Q: Which surface of the target does the binder cover? The target is a bacterial peptidase of family S51, and the binder is a 63-residue minibinder.

Target sequence: MSKLFLTSYLAGTKNLVKEFLKDVSEKEITFVPTASNTEDYKGYVDEAKHAFLKLGFSINILDISKIEKQKIEDILKDTKILYVSGGNTFYLLQELKRKKILDTIKDKISNGMLYIGESAGAIITKI

Starting binder: QSKIYAVIYDKDGKIVKKEEFPKGSVPYIIVELENNGVYTLAYLDENGEILKMAIIDLSIDDN

A model of the two together, with the target as the first chain:
Amino acid sequence: MSKLFLTSYLAGTKNLVKEFLKDVSEKEITFVPTASNTEDYKGYVDEAKHAFLKLGFSINILDISKIEKQKIEDILKDTKILYVSGGNTFYLLQELKRKKILDTIKDKISNGMLYIGESAGAIITKI
Amino acid sequence: QSKIYAVIYDKDGKIVKKEEFPKGSVPYIIVELENNGVYTLAYLDENGEILKMAIIDLSIDDN
């Protein structure tokens, strides 16, 4: 069972995010800002982070571009809630493929990891 | 009064979920998918024209 929350603007759907996460005992969100690395404007990323903090979650930043595959997989092993930010779709996909972690993410989603995707992060694809 | 839609299609083009929004609001979709596979997310205008599309590929090789 794969459970996905795909939104065009996370901070604008904060109450719906709260409902989506209401039954989860986990308090840590693995927060992937990688799509935003190439963007001049990143305000929506900060707004998403603050929305999660106000909902009572802690944030574990996972920038795919800056961390080796094995460490990414170690973090994902224990991740129950994954958020992927908006930004540059092509850059995000490039980094996910370069680190060879797409199948790991798909397996985690299929096994019950909650996935929250904002804009570009709403897209999970295989080449 | 203009509307937009967020729609999830399965691999056969069947609608899995469709949500309606006023134009100018923040579209979203919350979905539970029982099958691993390839899905399409589409944002449509009120005339059914595609505003944006994305592939959601949850397929898992082998086994």
């Amino acid at each position: 069972m794969s459970k996905l929350f795909l939104t065009s603007y996370l901070a604008g759907t904060k109450n719906l995010v709260k409902e989506f996460l209401k039954d989860v005992s986990e308090k840590e969100i693995t927060f992937v800002p990688t799509a935003s690395n190439t963007e001049d404007y990143k305000g929506y990323v900060d707004e998403a982070k603050h929305a999660f903090l106000k909902l009572g979650f802690s944030i574990n930043i996972l920038d795919i571009s800056k961390i080796e595959k094995q460490k990414i997989e170690d973090i994902l092993k224990d991740t129950k809630i994954l958020y992927v930010s908006g930004g540059n779709t092509f850059y995000l996909l490039q980094e996910l493929k370069r680190k060879k972690i797409l199948d790991t993410i798909k397996d985690k989603i299929s096994n019950g990891m909650l996935y929250i995707g904002e804009s570009a992060g709403a897209i999970i694809t295989k080449i | 009064q203009s509307k937009i839609y967020a729609v999830i299609y399965d691999k056969d083009g069947k609608i899995v979920k469709k949500e309606e929004f006023p134009k100018g609001s923040v579209p979203y979709i919350i979905v539970e998918l029982e099958n691993n596979g390839v899905y399409t997310l589409a944002y449509l205008d009120e005339n059914g024209e595609i505003l944006k599309m994305a592939i959601i590929d949850l397929s898992i090789d082998d086994n």

A: It covers the target's N-terminal strand, nearby helix residues such as Leu16 and Phe20, and a charged patch around Asp103, Lys106, Asp107 and Lys126. The binder's third strand pairs with that target strand, while its fifth strand and tail lie across the patch. All structures and binding outcomes here are computed, and none is measured.

Q: What happens with Ile30Leu/Asp57Glu?

A: The modelled interaction gets much weaker, and no reliable pose emerges. In the parent, the best design so far, Ile30 rests against target Phe5 and Phe20, and Asp57 forms a salt bridge with target Lys106. Altered branching or a longer acid could spoil those fits, but the candidate doesn't separate them.

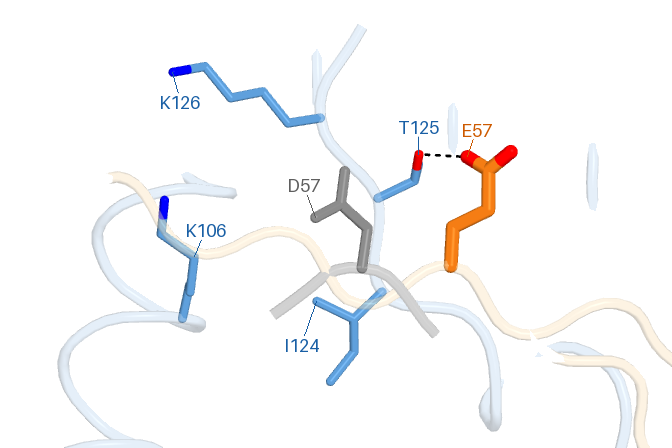
Asp57Glu near target Lys106 and Lys126, with the old side chain gray, the new one orange and target residues blue. Each close-up shows one of several predicted models, with close polar atoms joined by dashes; the description keeps to bonds found in a majority of the models.

Q: And Asn36Arg?

A: The modelled interaction gets stronger, and this becomes the parent. The binder's loop asparagine hydrogen-bonds to target Ser110. Arginine keeps that bond, packs against the serine and adds a salt bridge to target Asp107, so its reach and charge plausibly help in this setting.

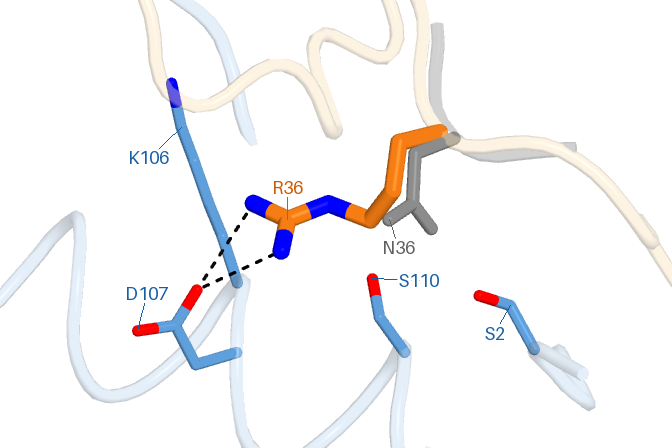
Asn36Arg with target Asp107 and Ser110.

Q: What about Tyr9Phe in the binder?

A: The modelled interaction is about the same, so the parent stays. Neither ring makes steady contact with the target from this first-strand position, which probably explains why losing the hydroxyl matters little.

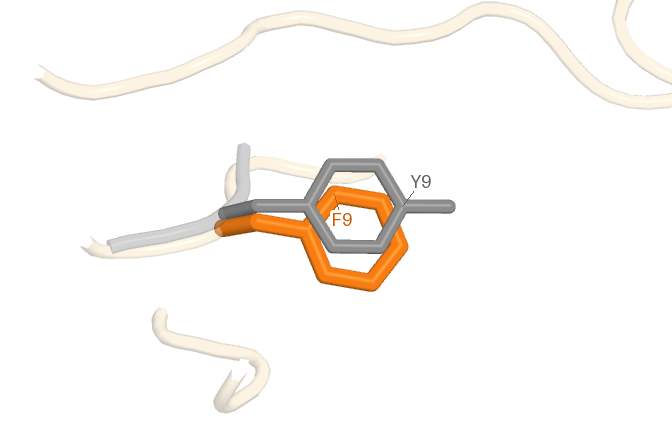
The binder's Tyr9Phe, with no target residue close enough to draw.

Q: How does Glu34Lys/Leu41Ala/Leu58Asp fare?

A: It makes the modelled interaction far weaker, with no dependable pose. The parent's Glu34 lies against target Met1, Leu41 grazes target Leu6, and Leu58 packs against target Ile109. Putting a charge beside that isoleucine could be costly, as could reversing the charge at 34 or shrinking a strand leucine.

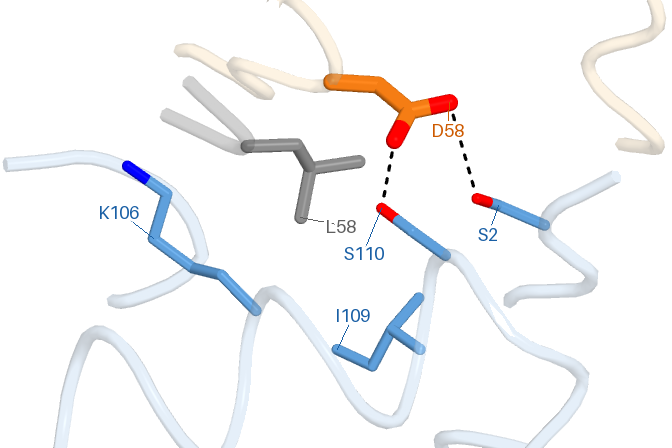
Leu58Asp with target Lys106, Ile109 and Ser110.

Q: What does Asp61Gly/Asp62Ser do?

A: The modelled interaction gets stronger, and both mutations are kept. The binder's tail aspartates had little contact with the target. Now Ser62 nestles against target Leu102 and Lys106 and makes a backbone hydrogen bond to target Asp103, which Gly61 brushes. Less negative charge and more flexibility may let the tail settle near that acid.

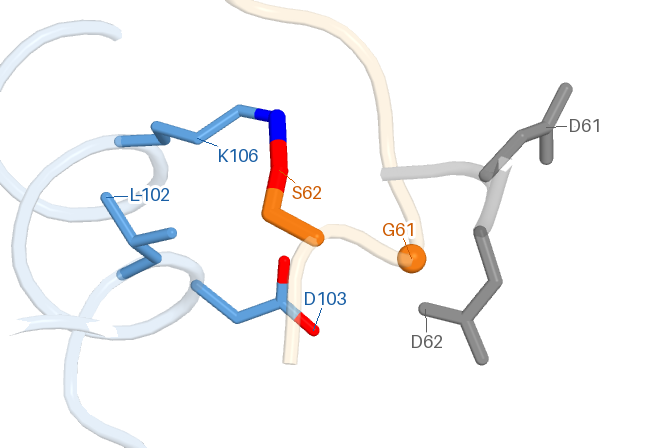
Asp61Gly/Asp62Ser with target Leu102, Asp103 and Lys106, the old binder laid onto the new pose.

Q: What comes of Pro27Leu/Glu34Gln?

A: There is no real change in the modelled interaction, and neither is kept. Binder Leu27 retains proline's backbone hydrogen bonds to target Ser8 but loses the packing there. Binder Gln34 lies against target Met1 as glutamate did, so that contact seems not to need a charge.

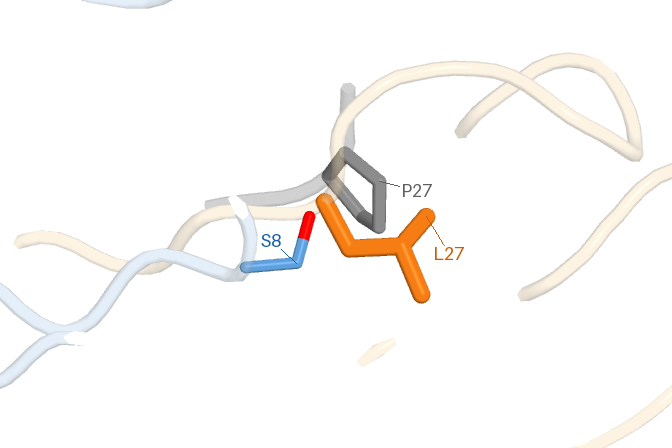
Pro27Leu beside target Ser8.

Q: And Pro27Leu alone?

A: The modelled interaction again holds level, and the parent stands. The binder's backbone at 27 still bonds to target Ser8 and now reaches target Thr7, while some packing fades, including binder Tyr28 against target Phe5. The gains and losses may cancel.

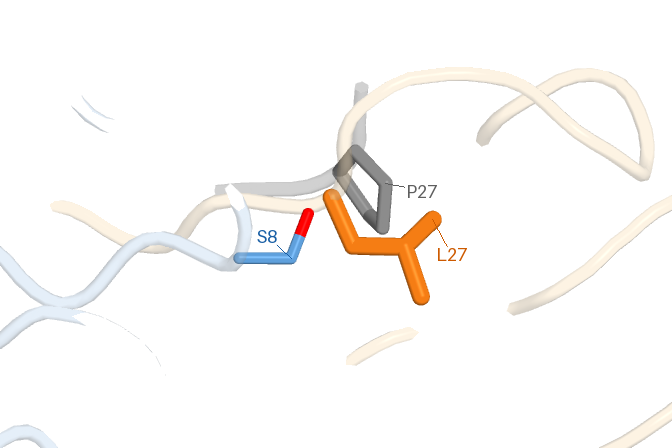
The single mutation Pro27Leu with target Ser8.

Q: What is the result of Ile30Val/Arg36Lys?

A: The modelled interaction gets weaker, so both are dropped. Binder Val30 still meets target Phe5 and Phe20, though with less bulk. Binder Lys36 keeps the salt bridge to target Asp107 but loses arginine's hold on target Ser110, and binder Leu58 slips off target Ile109. Either mutation could be responsible.

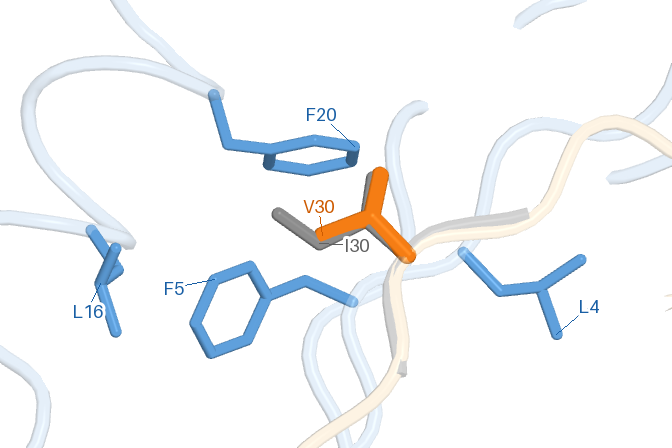
Ile30Val among target Leu4, Phe5, Leu16 and Phe20.

Q: How about Ile55Gln/Leu58Thr/Gly61Glu?

A: The parent stays, because the modelled interaction weakens. Binder position 55, in the fifth strand, trades packing on target Thr125 for Lys126. Thr58 only skims target Ile109, where leucine packed, and Glu61 returns an acid to the tail as Ser62 loses its bond to target Asp103. Lost hydrophobic contact and charge repulsion are both plausible causes.

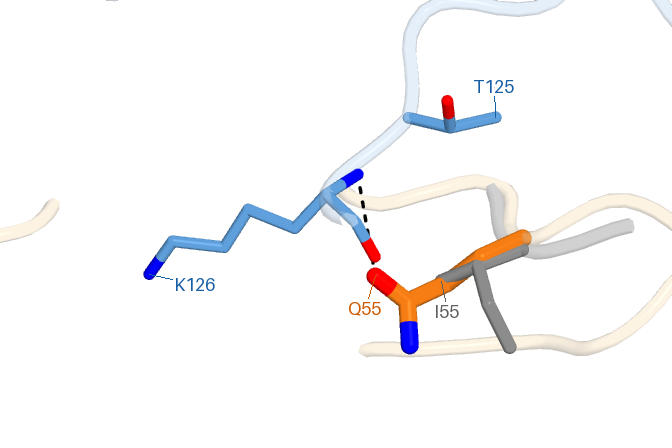
Ile55Gln beside target Thr125 and Lys126.

Q: What does Ala6Val/Ser59Arg give?

A: A weaker modelled interaction, and the pair is set aside. Binder position 6, in the first strand, has no steady target contact either way, and Arg59 in the tail only grazes target Asp103 and Lys106. Binder Ile60 gains packing, but the Asp57 salt bridge to target Lys106 and the Arg36 hydrogen bond to target Ser110 disappear, which may outweigh it.

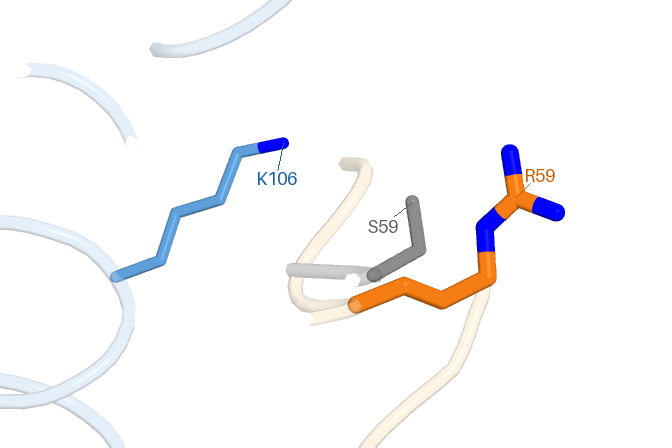
Ser59Arg near target Lys106.

Q: And Ala6Val/Pro27Leu/Ser59Arg?

A: The modelled interaction gets stronger, and all three enter the parent. Binder Val6 still makes no steady target contact, but Leu27 bonds through its backbone to target Thr7 and Ser8, and Arg59 does so to target Lys106. Binder Ile60 packs against target Asp103, Lys106 and Asp107. Pro27Leu was neutral alone and the other pair unfavorable, so the benefit seems to lie in the combination, for reasons the contacts don't settle.

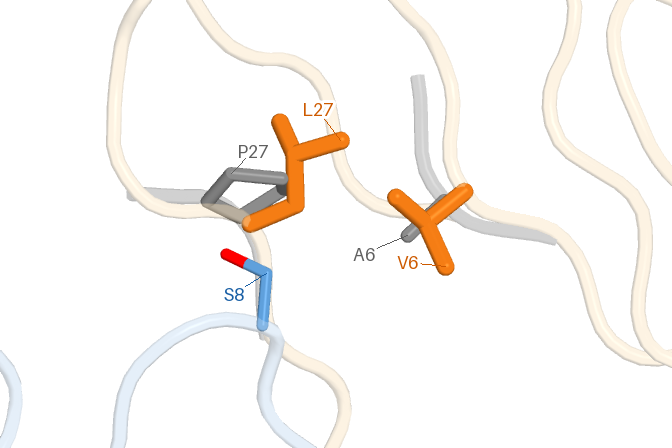
Pro27Leu and Ala6Val, with target Ser8 drawn.

Q: What happens with Val26Pro/Arg36Lys?

A: The modelled interaction comes out weaker, leaving the parent in place. In the loop before the binder's third strand, Pro26 keeps valine's contact with target Tyr9 and adds target Gly12. Binder Lys36 still touches target Ser110 but lacks arginine's salt bridge to target Asp107. That loss may matter, or proline may constrain the loop awkwardly.

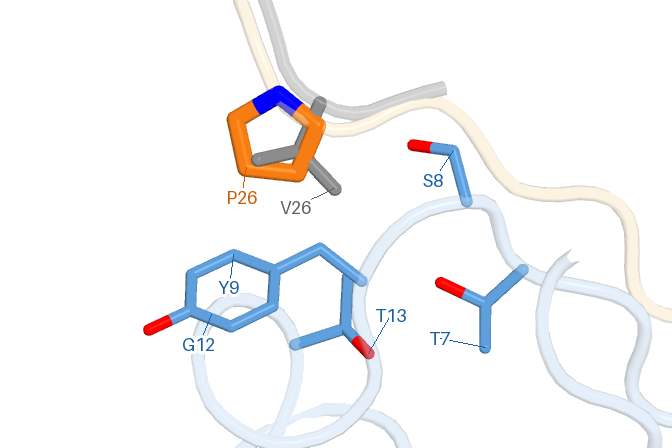
Val26Pro with target Tyr9, Gly12 and Thr13.

Q: What about Glu34Gln/Arg36Asp?

A: The modelled interaction strengthens, making this the new parent. Binder Asp36 gives up arginine's contacts with target Asp107 and Ser110, and Gln34 now only brushes target Met1. Between them, however, binder Asn35 gains packing on target Met1 and hydrogen bonds to the backbone of Met1 and Ser2. The loop apparently finds a better arrangement without the salt bridge, though neither mutation can take sole credit.

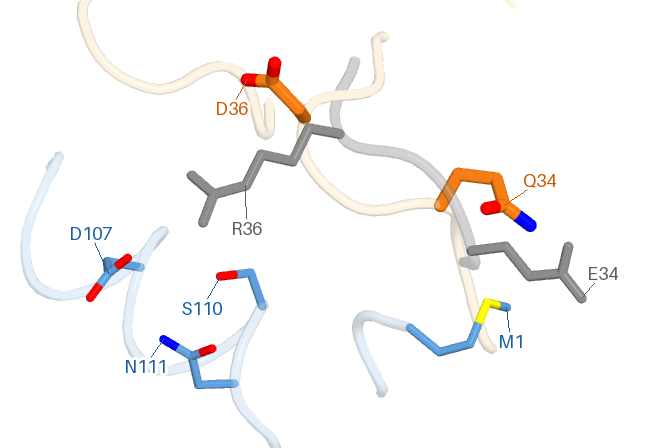
Glu34Gln/Arg36Asp with target Met1, Asp107 and Ser110.

Q: How does Gln34Glu/Asn35Leu/Leu58Phe do?

A: The modelled interaction gets much weaker, and the candidate is discarded. Binder Leu35 still packs against target Met1 and Ser110, but its side chain cannot replace asparagine's hydrogen bonds to those residues and to target Ser2. Glu34 has no steady contact, the bulkier Phe58 presses on target Ser2 and Leu4, and binder Asn63 loses its bonds to target Asp103 and Lys106. The missing amide at 35 is a likely contributor.

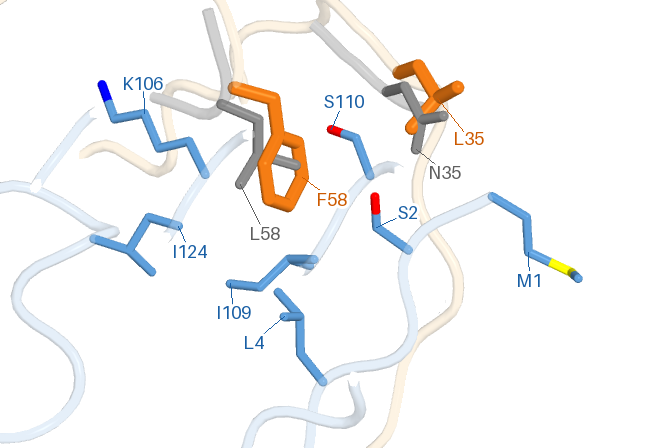
Asn35Leu and Leu58Phe with target Met1, Ser2, Leu4 and Ser110.

Q: What is the effect of Leu33Ile/Asp57Thr?

A: A far weaker modelled interaction, so the parent is unchanged. Binder Ile33 preserves the strand's backbone pairing with target Ser2, but Thr57 loses aspartate's salt bridge to target Lys126 and its backbone bond to target Lys106. Binder Asn35 also lets go of the target's N-terminus. A new salt bridge from binder Arg59 to target Asp107 doesn't compensate.

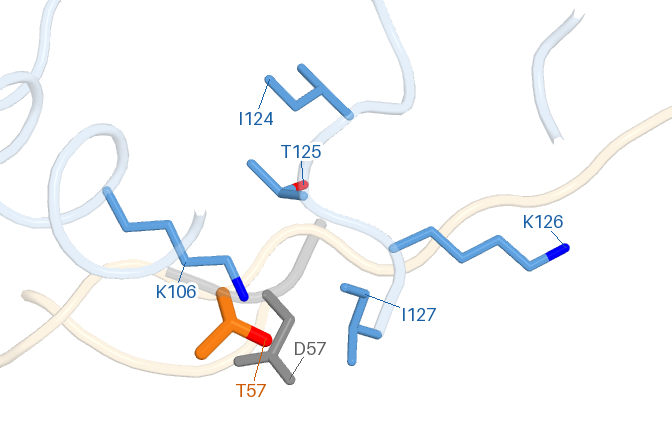
Asp57Thr with target Lys106, Thr125 and Lys126.

Q: And Asp57Asn/Arg59Tyr?

A: Here the modelled interaction weakens sharply, and neither is adopted. Binder Asn57 keeps the backbone bond to target Lys106 and the packing on target Lys126, but without a charge it forms no salt bridge. Tyr59 loses arginine's backbone bond to target Lys106, and Asn35 again leaves target Met1 and Ser2. This fits a need for an acid at 57, without isolating it.

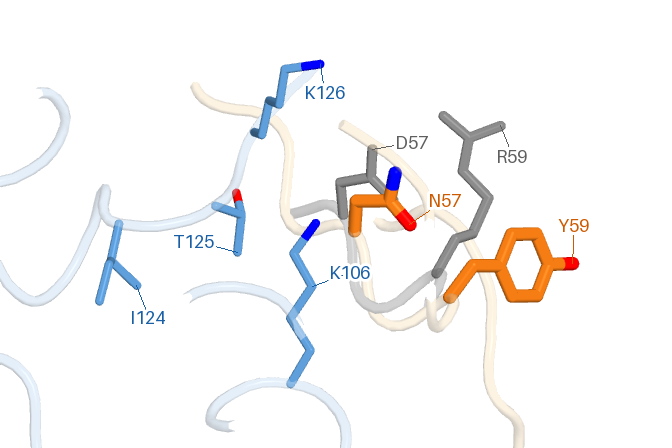
Asp57Asn/Arg59Tyr with target Lys106 and Lys126.

Q: What do Ile29Glu/Ile56Leu/Ile60Gln do together?

A: They leave the modelled interaction much weaker and the pose unresolved, so the parent remains. Its Ile29 pairs with and packs against target Leu6, Ile56 lightly touches target Leu4 and Leu6, and Ile60 lies on target Asp103, Lys106 and Asp107. A glutamate against a leucine in the paired strands is chemically the most suspect, though the others may contribute.

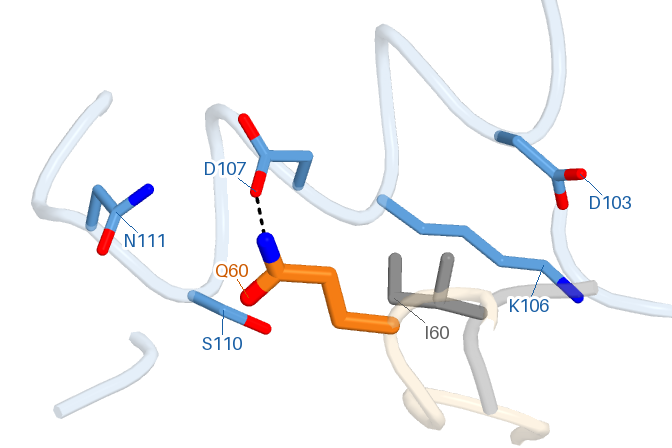
Ile60Gln with target Asp103, Lys106 and Asp107.

Q: What about Ser62Leu?

A: The modelled interaction gets far weaker, and serine stays. In the parent's tail, Ser62 hydrogen-bonds to target Lys106 and, through its backbone, to target Lys126. Leucine makes no steady contact, and binder Asn35 loses its grip on target Met1 and Ser2 as well. A bulky side chain without a hydroxyl seems to dislodge the tail.

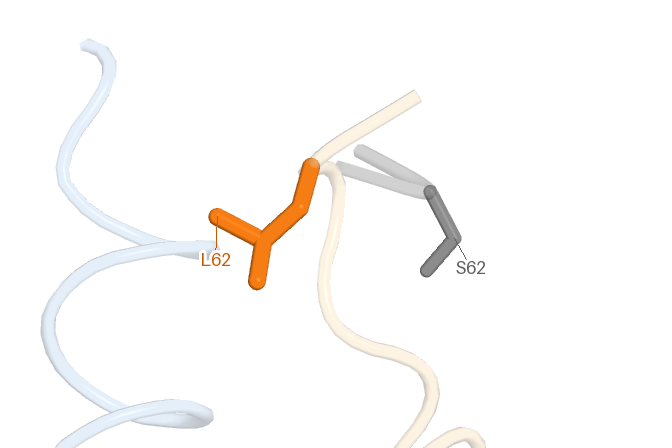
Ser62Leu, with the old binder laid onto the new pose and no target residue close enough to draw.

Q: Which design is best overall?

A: The one carrying Ala6Val/Pro27Leu/Glu34Gln/Asn36Asp/Ser59Arg/Asp61Gly/Asp62Ser. Its modelled interaction is much stronger than the starting binder's, and its interface is predicted with confidence.

Final binder: QSKIYVVIYDKDGKIVKKEEFPKGSVLYIIVELQNDGVYTLAYLDENGEILKMAIIDLRIGSN

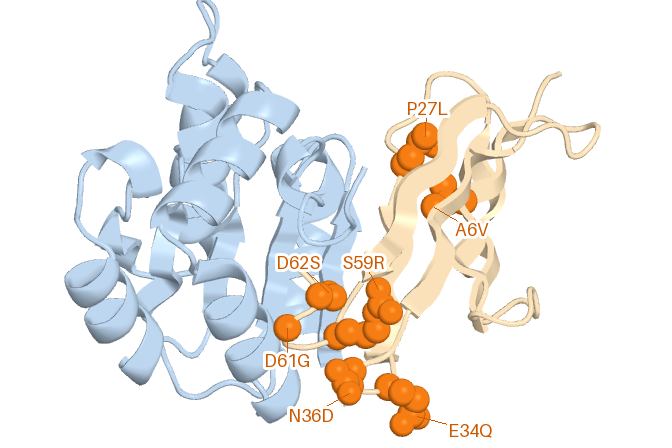
The whole final complex, with the target pale blue, the binder pale orange and side chains that differ from the start as orange spheres.

Q: What does this target want from a binder?

A: The predictions favor a strand whose backbone, at binder positions 27, 29, 31 and 33, pairs with target Ser8, Leu6, Leu4 and Ser2. Hydrophobic side chains line it: binder Tyr28 against target Thr13 and Leu16, Ile29 against Leu6, Ile30 against Phe5 and Phe20, and Val31 against Leu4. Beyond the strand, they favor an amide at binder 35 that hydrogen-bonds to the target's N-terminus and Ser110. Position 36 needs no salt bridge in that arrangement.

At the charged patch, they favor binder Asp57 beside target Lys106 and Lys126, leucine at 58, and Ile60 lying across target Asp103, Lys106 and Asp107. A flexible, uncharged Gly61 and Ser62 suit the tail, with Asn63 bonding to target Asp103 and Lys106.

The clearest thing to avoid is a bulky hydrophobic residue like leucine at 62. The predictions also lean against a charge at 29, replacing Ile30, Asn35, Asp57 or Leu58, lysine at 36, and acids at 61 and 62, although that evidence comes from mutations made in combination.